The target is the 16S rRNA (guanine(966)-N(2))-methyltransferase RsmD from an Acholeplasmataceae bacterium.

Target sequence: MKIISGKHRSRIIKYHKSETTRPTSNMVREGVFNMLSDITDFTVLDLFAGSGQYGLEALSRGAKHVYFNDIDRKNVKLIKENIKSLNEELNATVHNLDYEKAINHYENNNLKFDLIFIDPPYFKGIYENVIKLILPRLNETGVIIIEISKTLDLDLSNFNIEILKDRNYGSKRILIITSI

Starting nanobody, numbered sequentially along the chain: DVQLVESGGGLVQAGGSLRLSCAASGFTFSEHKMYWGRQAPGKGREWVSGIGWDGTVTAYASSVKGRFTISRDNAKNTLYLQMNNLKPEDTALYYCVKEVDLDLDNPKDYNPLFYWGQGTQVTVSS

Folding the sequences together gives this model.
């Protein structure tokens, strides 16, 4: 896995093949970041980080601080190793929580984010529950990036959100949403 | 329990130097980034300096850059702040600060973002 752009461009990051989700391909990750404006000085959340591909790319592109979370202790170890290899320790926070406890922690500490990545392992209702819990943590101009299966039909009609982008990249569908 | 105990403060004339120490216990020190913070009289807490896990990455507030040096000794579980060319505006209570490490082994409904020590007073006279 390689960092695509920014101050860490072409740096190799480690990943764990036993993850329940496939590592994000360079094509999907490049597509996602090409749909974003300049993220310099953003506060970023990578809520289901895996090996940290999205959050590490954000750090390379000038994010001010990235919060990584993953429930799998092996992934957390891997994220920390990747952060250290990039010398980004002071610009990153890593948590090892289930997503509901992670979001509760952000709420209790009044943390809000400019950019949130949501790429969870699939089970019924996961996206709707994550979106419900995370929307209050989004800054007024912030966006949420949702990576889903191309064929998944999400019902977002119950949320006060606007879909800014809806694009396919191979077998993945990327939604960019914001709060209204 | 996390414990952070600062020492090395005192009264010093402007232009002088002090070295602060922080003894850390209750966690694996070498696996955590560490910070110094301070609180001047009548002001809020502010960030002073930070240091990565093995000491190779450091950062400083603009007001202290070039005068203060953060370091750590992971074998002794100790954080340091060398303060040179001290100014009256450096007068403050100085804190050792650790970011909270949240994991499933210590599941609490609420944790603060940072642990702060008791502080050590630095007073710089003109």
């Amino acid at each position: 896995m390689k960092i695509i752009s920014g101050k860490h461009r072409s740096r190799i990051i480690k990943y764990h093949k036993s993850e329940t989700t496939r590592p994000t391909s360079n094509m999907v990750r490049e597509g996602v970041f090409n749909m974003l404006s300049d993220i310099t000085d953003f506060t970023v959340l990578d809520l289901f980080a895996g090996s940290g591909q999205y959050g590490l790319e954000a750090l390379s592109r000038g994010a001010k601080h990235v919060y990584f979370n993953d429930i799998d202790r092996k992934n957390v170890k891997l994220i920390k190793e990747n952060i250290k290899s990039l010398n980004e320790e002071l610009n990153a926070t890593v948590h090892n929580l289930d997503y509901e406890k992670a979001i509760n922690h952000y709420e209790n500490n009044n943390l809000k984010f400019d950019l949130i990545f949501i790429d969870p392992p699939y089970f019924k209702g996961i996206y709707e529950n994550v979106i419900k819990l995370i929307l209050p943590r989004l800054n007024e101009t912030g966006v949420i990036i949702i990576e889903i299966s191309k064929t998944l039909d999400l019902d977002l009609s119950n949320f006060n959100i606007e879909i800014l982008k809806d694009r396919n990249y191979g077998s993945k569908r990327i939604l960019i949403i914001t709060s209204i | 329990d996390v414990q952070l105990v600062e020492s090395g403060g005192g009264l010093v004339q402007a232009g002088g130097s002090l070295r602060l120490s922080c003894a850390a216990s209750g966690f694996t020190f070498s696996e955590h980034k560490m910070y110094w913070g301070r609180q001047a009289p009548g002001k809020g807490r502010e960030w002073v300096s930070g240091i990565g896990w093995d000491g190779t990455v450091t950062a400083y507030a603009s007001s202290v850059k070039g005068r203060f040096t953060i370091s750590r000794d992971n074998a002794k579980n100790t954080l340091y702040l060398q303060m040179n060319n001290l100014k009256p505006e450096d007068t403050a209570l100085y804190y050792c600060v650790k970011e909270v490490d949240l994991d499933l082994d210590n599941p609490k409904d609420y944790n603060p973002l940072f642990y702060w020590g008791q502080g050590t007073q630095v007073t710089v006279s003109s």

All structures and binding effects here are computed rather than measured, and they may be mistaken.

What does D54S do in the nanobody's CDR2? The replacement is predicted to be damaging. D54 forms a salt bridge with K84 on a target helix, but also sits near the like charge of the target's E89. Serine removes that repulsion and hydrogen bonds to E89, as does the binder's W53. The salt bridge is gone, though, and it appears to be worth more than the new bonds. The starting design remains the current lead.

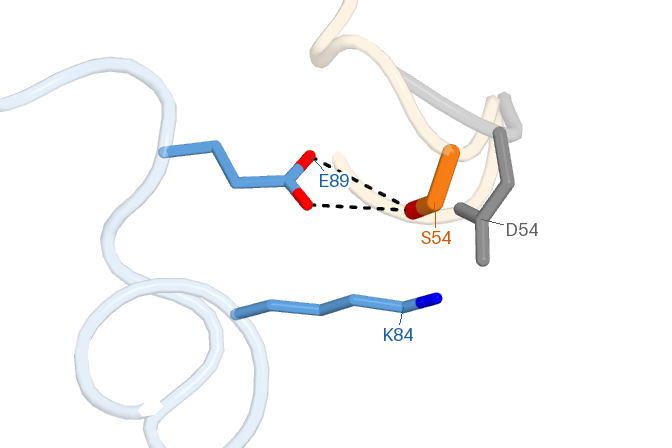
D54S beside target K84 and E89, with the old side chain in gray, the new one in orange and the target's residues in blue. Each close-up shows one of several predicted models, with close polar atoms joined by dashes; a bond that most other predictions lack is treated as absent in the text.

How does the design take V57W in CDR2 together with P112Y in CDR3? The prediction is severe damage. In the current lead, V57 rests against the target's N87 and L90, while P112 only grazes its H105 and N109. The variant cannot be placed reliably on the target. Two large rings may be more than these sites can hold, but either one could be responsible.

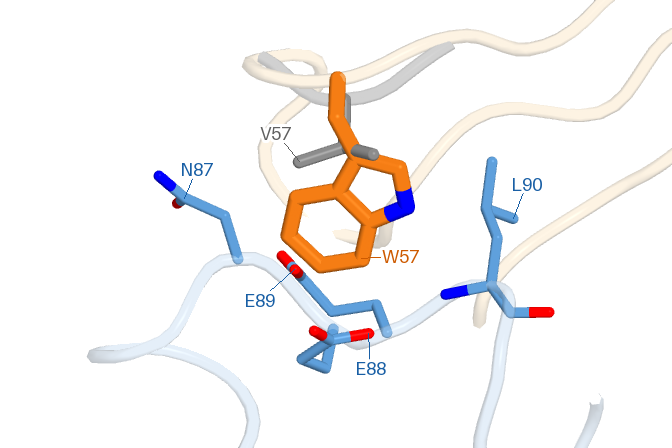
V57W near target N87, E89 and L90, with the variant laid onto the earlier design's pose.

What about D103Y and P112A, both in CDR3? This pair is predicted to be advantageous, and it becomes the current lead. D103 lay against the target's N96 alone. Tyrosine keeps that contact, leans on the target's R73 and hydrogen bonds to its K80, a natural job for a broad ring tipped with a hydroxyl. A112 makes as little contact as the proline did. Nearby, the binder's Y110 gains contact with target L97 and its N111 bonds to target N108, while its L113 leaves target H105. The tyrosine is the more visible explanation, though removing proline may also let the loop settle differently.

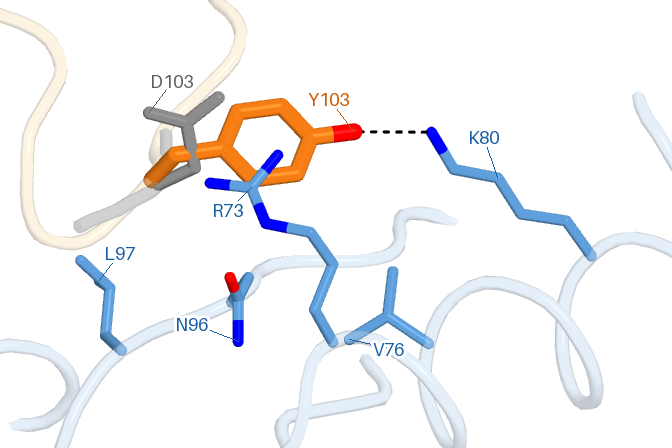
D103Y among target R73, V76, K80 and N96.

What happens with Y103P and L113G in the same loop? Together they are predicted to be highly damaging, and both are dropped. No dependable binding pose emerges. Proline cannot supply the tyrosine's reach to target R73 and K80, and it constrains the backbone between L102 and L104, binder residues that both hydrogen bond to the target's N96. Glycine removes the side chain that lay against target N109 and L111. Either change could unsettle CDR3.

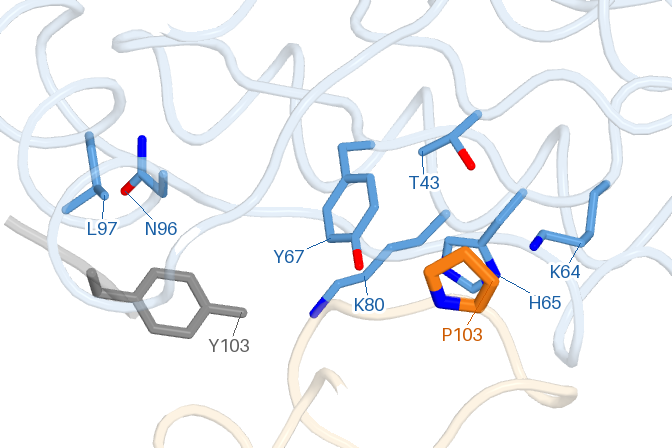
Y103P with target K80, N96 and L97, shown on the earlier design's pose.

How do V57L in CDR2 and E99H in CDR3 fare? Their predicted effect is very damaging, so the current lead stands. V57 fits against the target's N87 and L90, and E99 hydrogen bonds to T93 on a target strand. With leucine and histidine in their places, the model finds no convincing way to dock the nanobody. Histidine may be unable to reproduce glutamate's bond, or position 57 may have no room to grow. Both larger residues tried at 57 came with a second replacement, so that remains a suspicion.

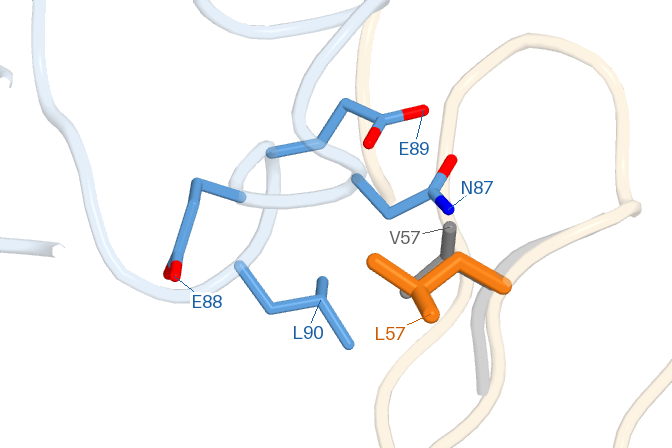
V57L near target N87, E89 and L90, overlaid on the earlier design's pose.

What does L113Q do on its own in CDR3? It is predicted to be advantageous and joins the current lead. Leucine pressed against the target's N109 and L111, whereas glutamine only brushes those two, along with Y67 and H105. A backbone hydrogen bond to target N109 also passes from the binder's Y110 to its N111. Lighter contact does not obviously explain a gain, but a polar side chain may be more comfortable than a greasy one at this partly polar edge.

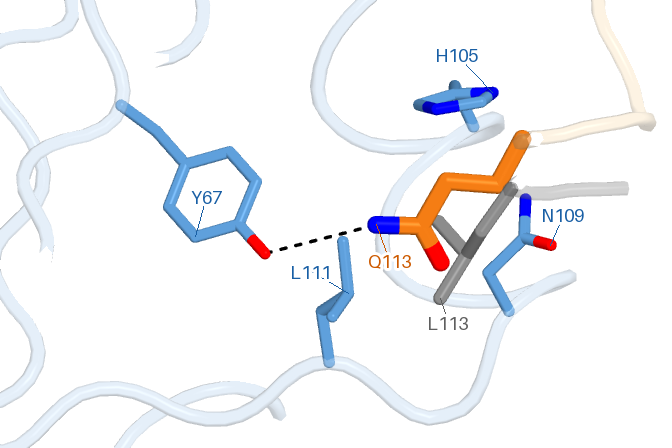
L113Q beside target Y67, H105, N109 and L111.

How does D54S behave now that CDR3 has changed? It is again predicted to be damaging and is left out. The salt bridge to target K84 disappears, and this time the serine hardly reaches target E89, so little makes up for the lost charge pair.

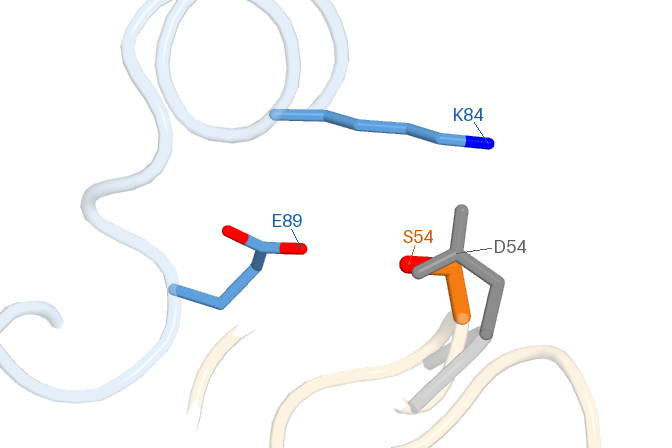
D54S with target K84 and E89.

And if D54S is combined with N111D in CDR3? The combination is predicted to be damaging, and neither replacement is kept. Aspartate at 111 has nearly the shape of asparagine and preserves its contacts, including hydrogen bonds to the target's N108 and N109. S54 makes a backbone hydrogen bond with target E89 but gives up K84. Since D54S is harmful alone on this same design, it is the likelier cause.

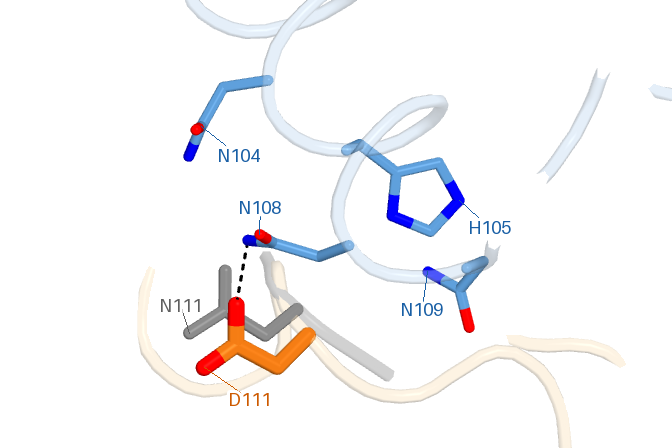
N111D next to target N104, H105, N108 and N109.

What comes of E31D in CDR1 with T58R in CDR2? These are predicted to be tolerated, with no real change, and the current lead stays as it is. Neither acid at position 31 has a lasting contact with the target. At 58, threonine and arginine alike just skim the target's L90, so the added positive charge seems to find no partner.

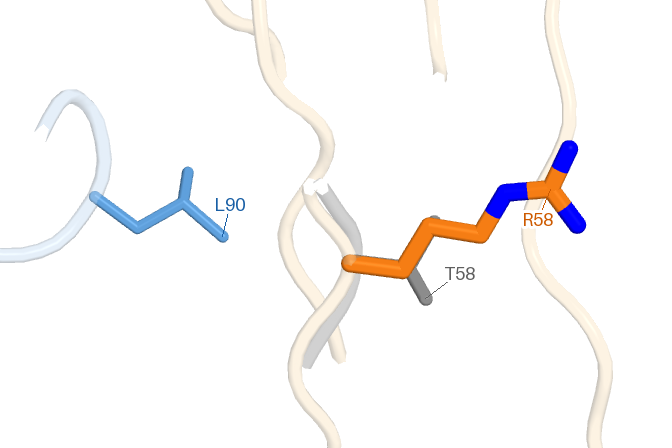
T58R near target L90.

What is the effect of H32S in CDR1? The prediction is neutral, and the replacement is not carried forward. Neither histidine nor serine engages the target in any steady way. The ring appears dispensable, even though the next binder residue, K33, hydrogen bonds to the target's backbone.

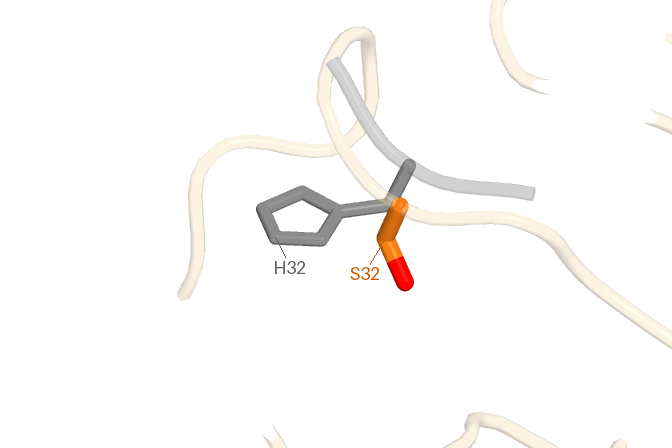
H32S, with no target residue close enough to be drawn.

How about T56I in CDR2? This replacement is predicted to be strongly damaging and is discarded. The contacts do not explain why, since neither residue holds on to the target. One possibility is that threonine's hydroxyl helps shape the turn carrying the binder's W53, D54 and V57, something isoleucine could not do.

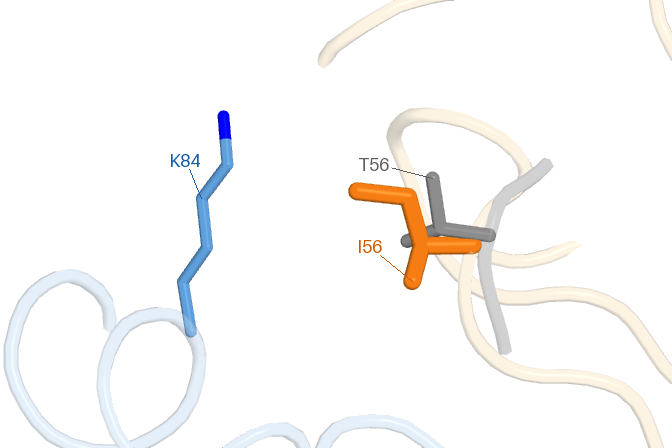
T56I with target K84 nearby.

What follows from L104K and Y110F in CDR3? Heavy damage is predicted, and the current lead is unchanged. L104 nestles against the target's I71 and L97 and makes a backbone-to-backbone hydrogen bond with its N96. Lysine keeps none of this. F110 still meets target K101 but loses L97 and the backbone bond to H105. The disruption spreads: the binder's L102 lets go of target H95 and N96, and its D105 loses a salt bridge with target R73. A positive charge on a hydrophobic patch near target R73 and K101 is a plausible trigger, although the missing tyrosine hydroxyl may contribute.

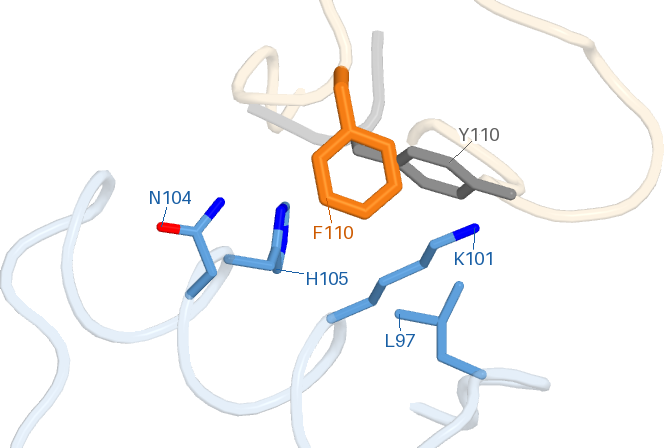
Y110F among target L97, K101, N104 and H105.

Where do T58L in CDR2 and Y103W in CDR3 take the design? They are predicted to be severely damaging and go no further. The variant has no trustworthy pose. T58 had only a glancing contact with target L90, whereas Y103 was well engaged with target R73, K80 and N96. Tryptophan is bulkier and lacks the hydroxyl, so it may fit that site poorly. Leucine at 58 cannot be cleared, however, given how much a similar replacement at 56 cost.

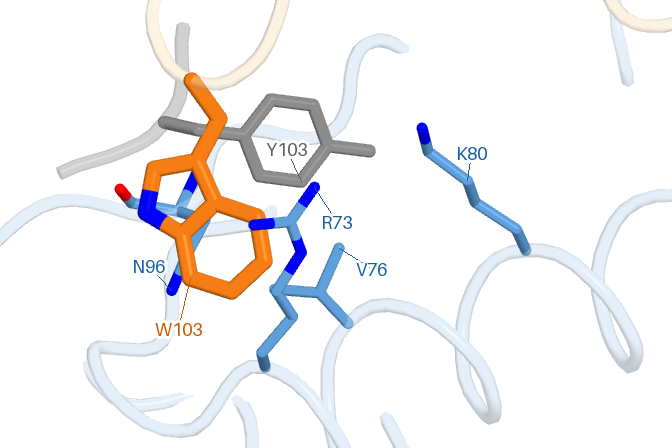
Y103W among target R73, V76, K80 and N96, with the variant placed on the earlier design's pose.

What do Y35F in CDR1 and V100A in CDR3 bring? The two are predicted to be advantageous, and the current lead takes both. Position 35 only skims the target's L90 with or without its hydroxyl, and position 100 has no persistent target contact as valine or alanine. The interface therefore offers no explanation. Trimming these side chains might help the nanobody's own loops sit better, but neither replacement can be credited separately.

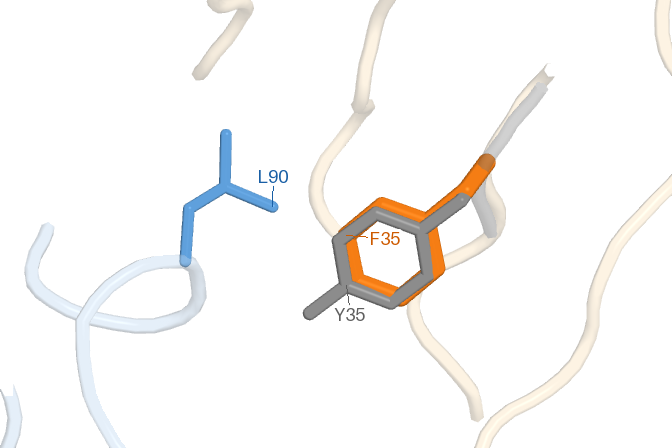
Y35F near target L90.

How does this design respond to D54S paired with T58R in CDR2? The pair is predicted to be damaging and is set aside. S54 hydrogen bonds to the target's E89, and the binder's W53 adds a backbone bond to it, but the salt bridge with target K84 is lost. R58 still has only marginal contact with target L90. Because T58R was tolerated alongside E31D, the evidence points to the serine.

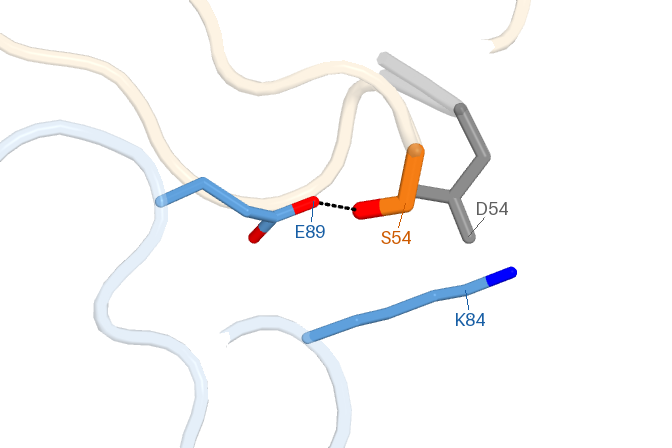
D54S alongside target K84 and E89.

What if Y103D restores the original aspartate while Y110L is made further along CDR3? The result is predicted to be damaging, so both tyrosines stay. Leucine at 110 retains the contacts with target L97 and K101 and the backbone bond to H105, and the binder's Q113 gains contact with target L111. D103, in contrast, touches only target N96, giving up R73 and K80. Even with those positive residues close by, a short acid seems less useful than a ring that reaches them. This agrees with the earlier round that introduced Y103, though neither round isolates it.

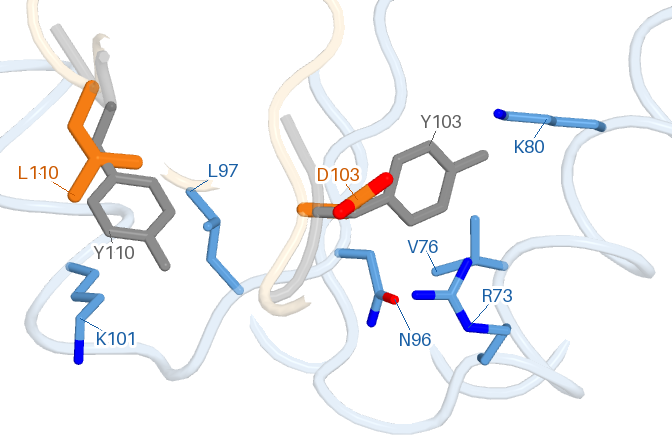
Y110L and Y103D with target R73, K80, N96, L97 and K101.

What does D54S do alone in the design carrying F35 and A100? Once more, it is predicted to be damaging and is not adopted. The binder's S54 and W53 both make backbone hydrogen bonds with target E89, and the nearby like charge is gone. As before, this apparently fails to repay the loss of the salt bridge to target K84.

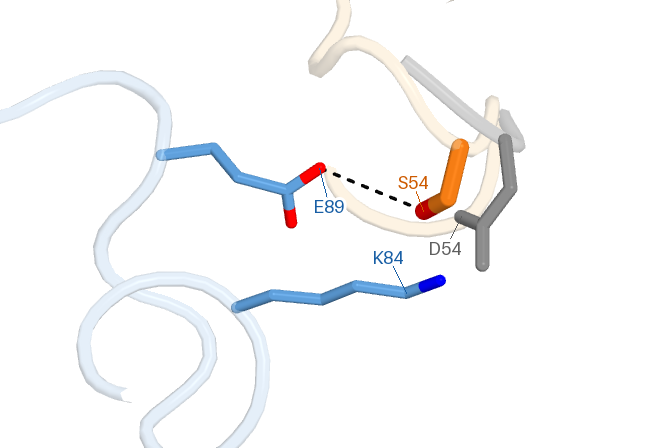
D54S shown with target K84 and E89.

The best design overall carries Y35F, V100A, D103Y, P112A and L113Q. It is predicted to bind far better than the starting nanobody, and its interface is modelled with confidence.

Final sequence: DVQLVESGGGLVQAGGSLRLSCAASGFTFSEHKMFWGRQAPGKGREWVSGIGWDGTVTAYASSVKGRFTISRDNAKNTLYLQMNNLKPEDTALYYCVKEADLYLDNPKDYNAQFYWGQGTQVTVSS

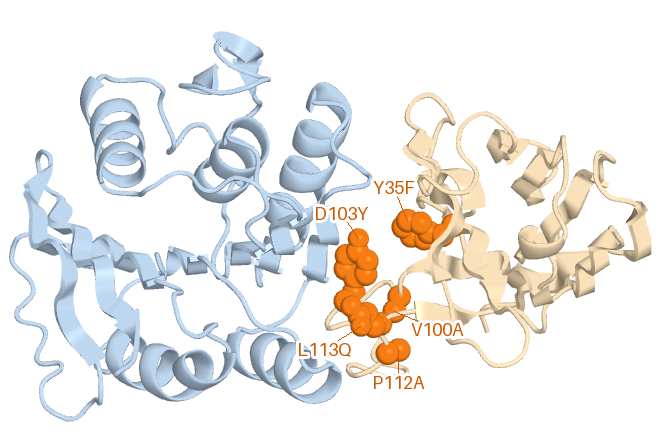
The whole final complex, with the target in pale blue, the binder in pale orange and the side chains that differ from the start as orange spheres.

So what does this target want from a binder? The predictions favor a CDR3 that lies along the target's N96, with hydrophobic L102 and L104 bonding to its backbone and covering neighboring L97. Between them, tyrosine at 103 reaches target R73 and K80, and an acid at 105 pairs with R73. Further along, the binder's Y110 rests on target L97 and K101, its N111 bonds to target N108 and N109, and polar glutamine is preferred to leucine at 113.

Across the rest of the interface, the best-supported preference is aspartate at binder position 54, facing target K84. The favored designs also keep K33 bonded to the backbone of target E89 and A92, aromatic W53 against target K80, K84 and E89, compact V57 by target N87 and L90, and E99 bonded to target T93. Binder positions 31 and 32 appear more forgiving.

The predictions argue against trading the K84 salt bridge for serine's hydrogen bonds, and against isoleucine at 56 despite its lack of target contact. With less certainty, since these replacements came in pairs, they also discourage extra bulk at 57, histidine at 99, lysine at 104, and proline, tryptophan or aspartate at 103.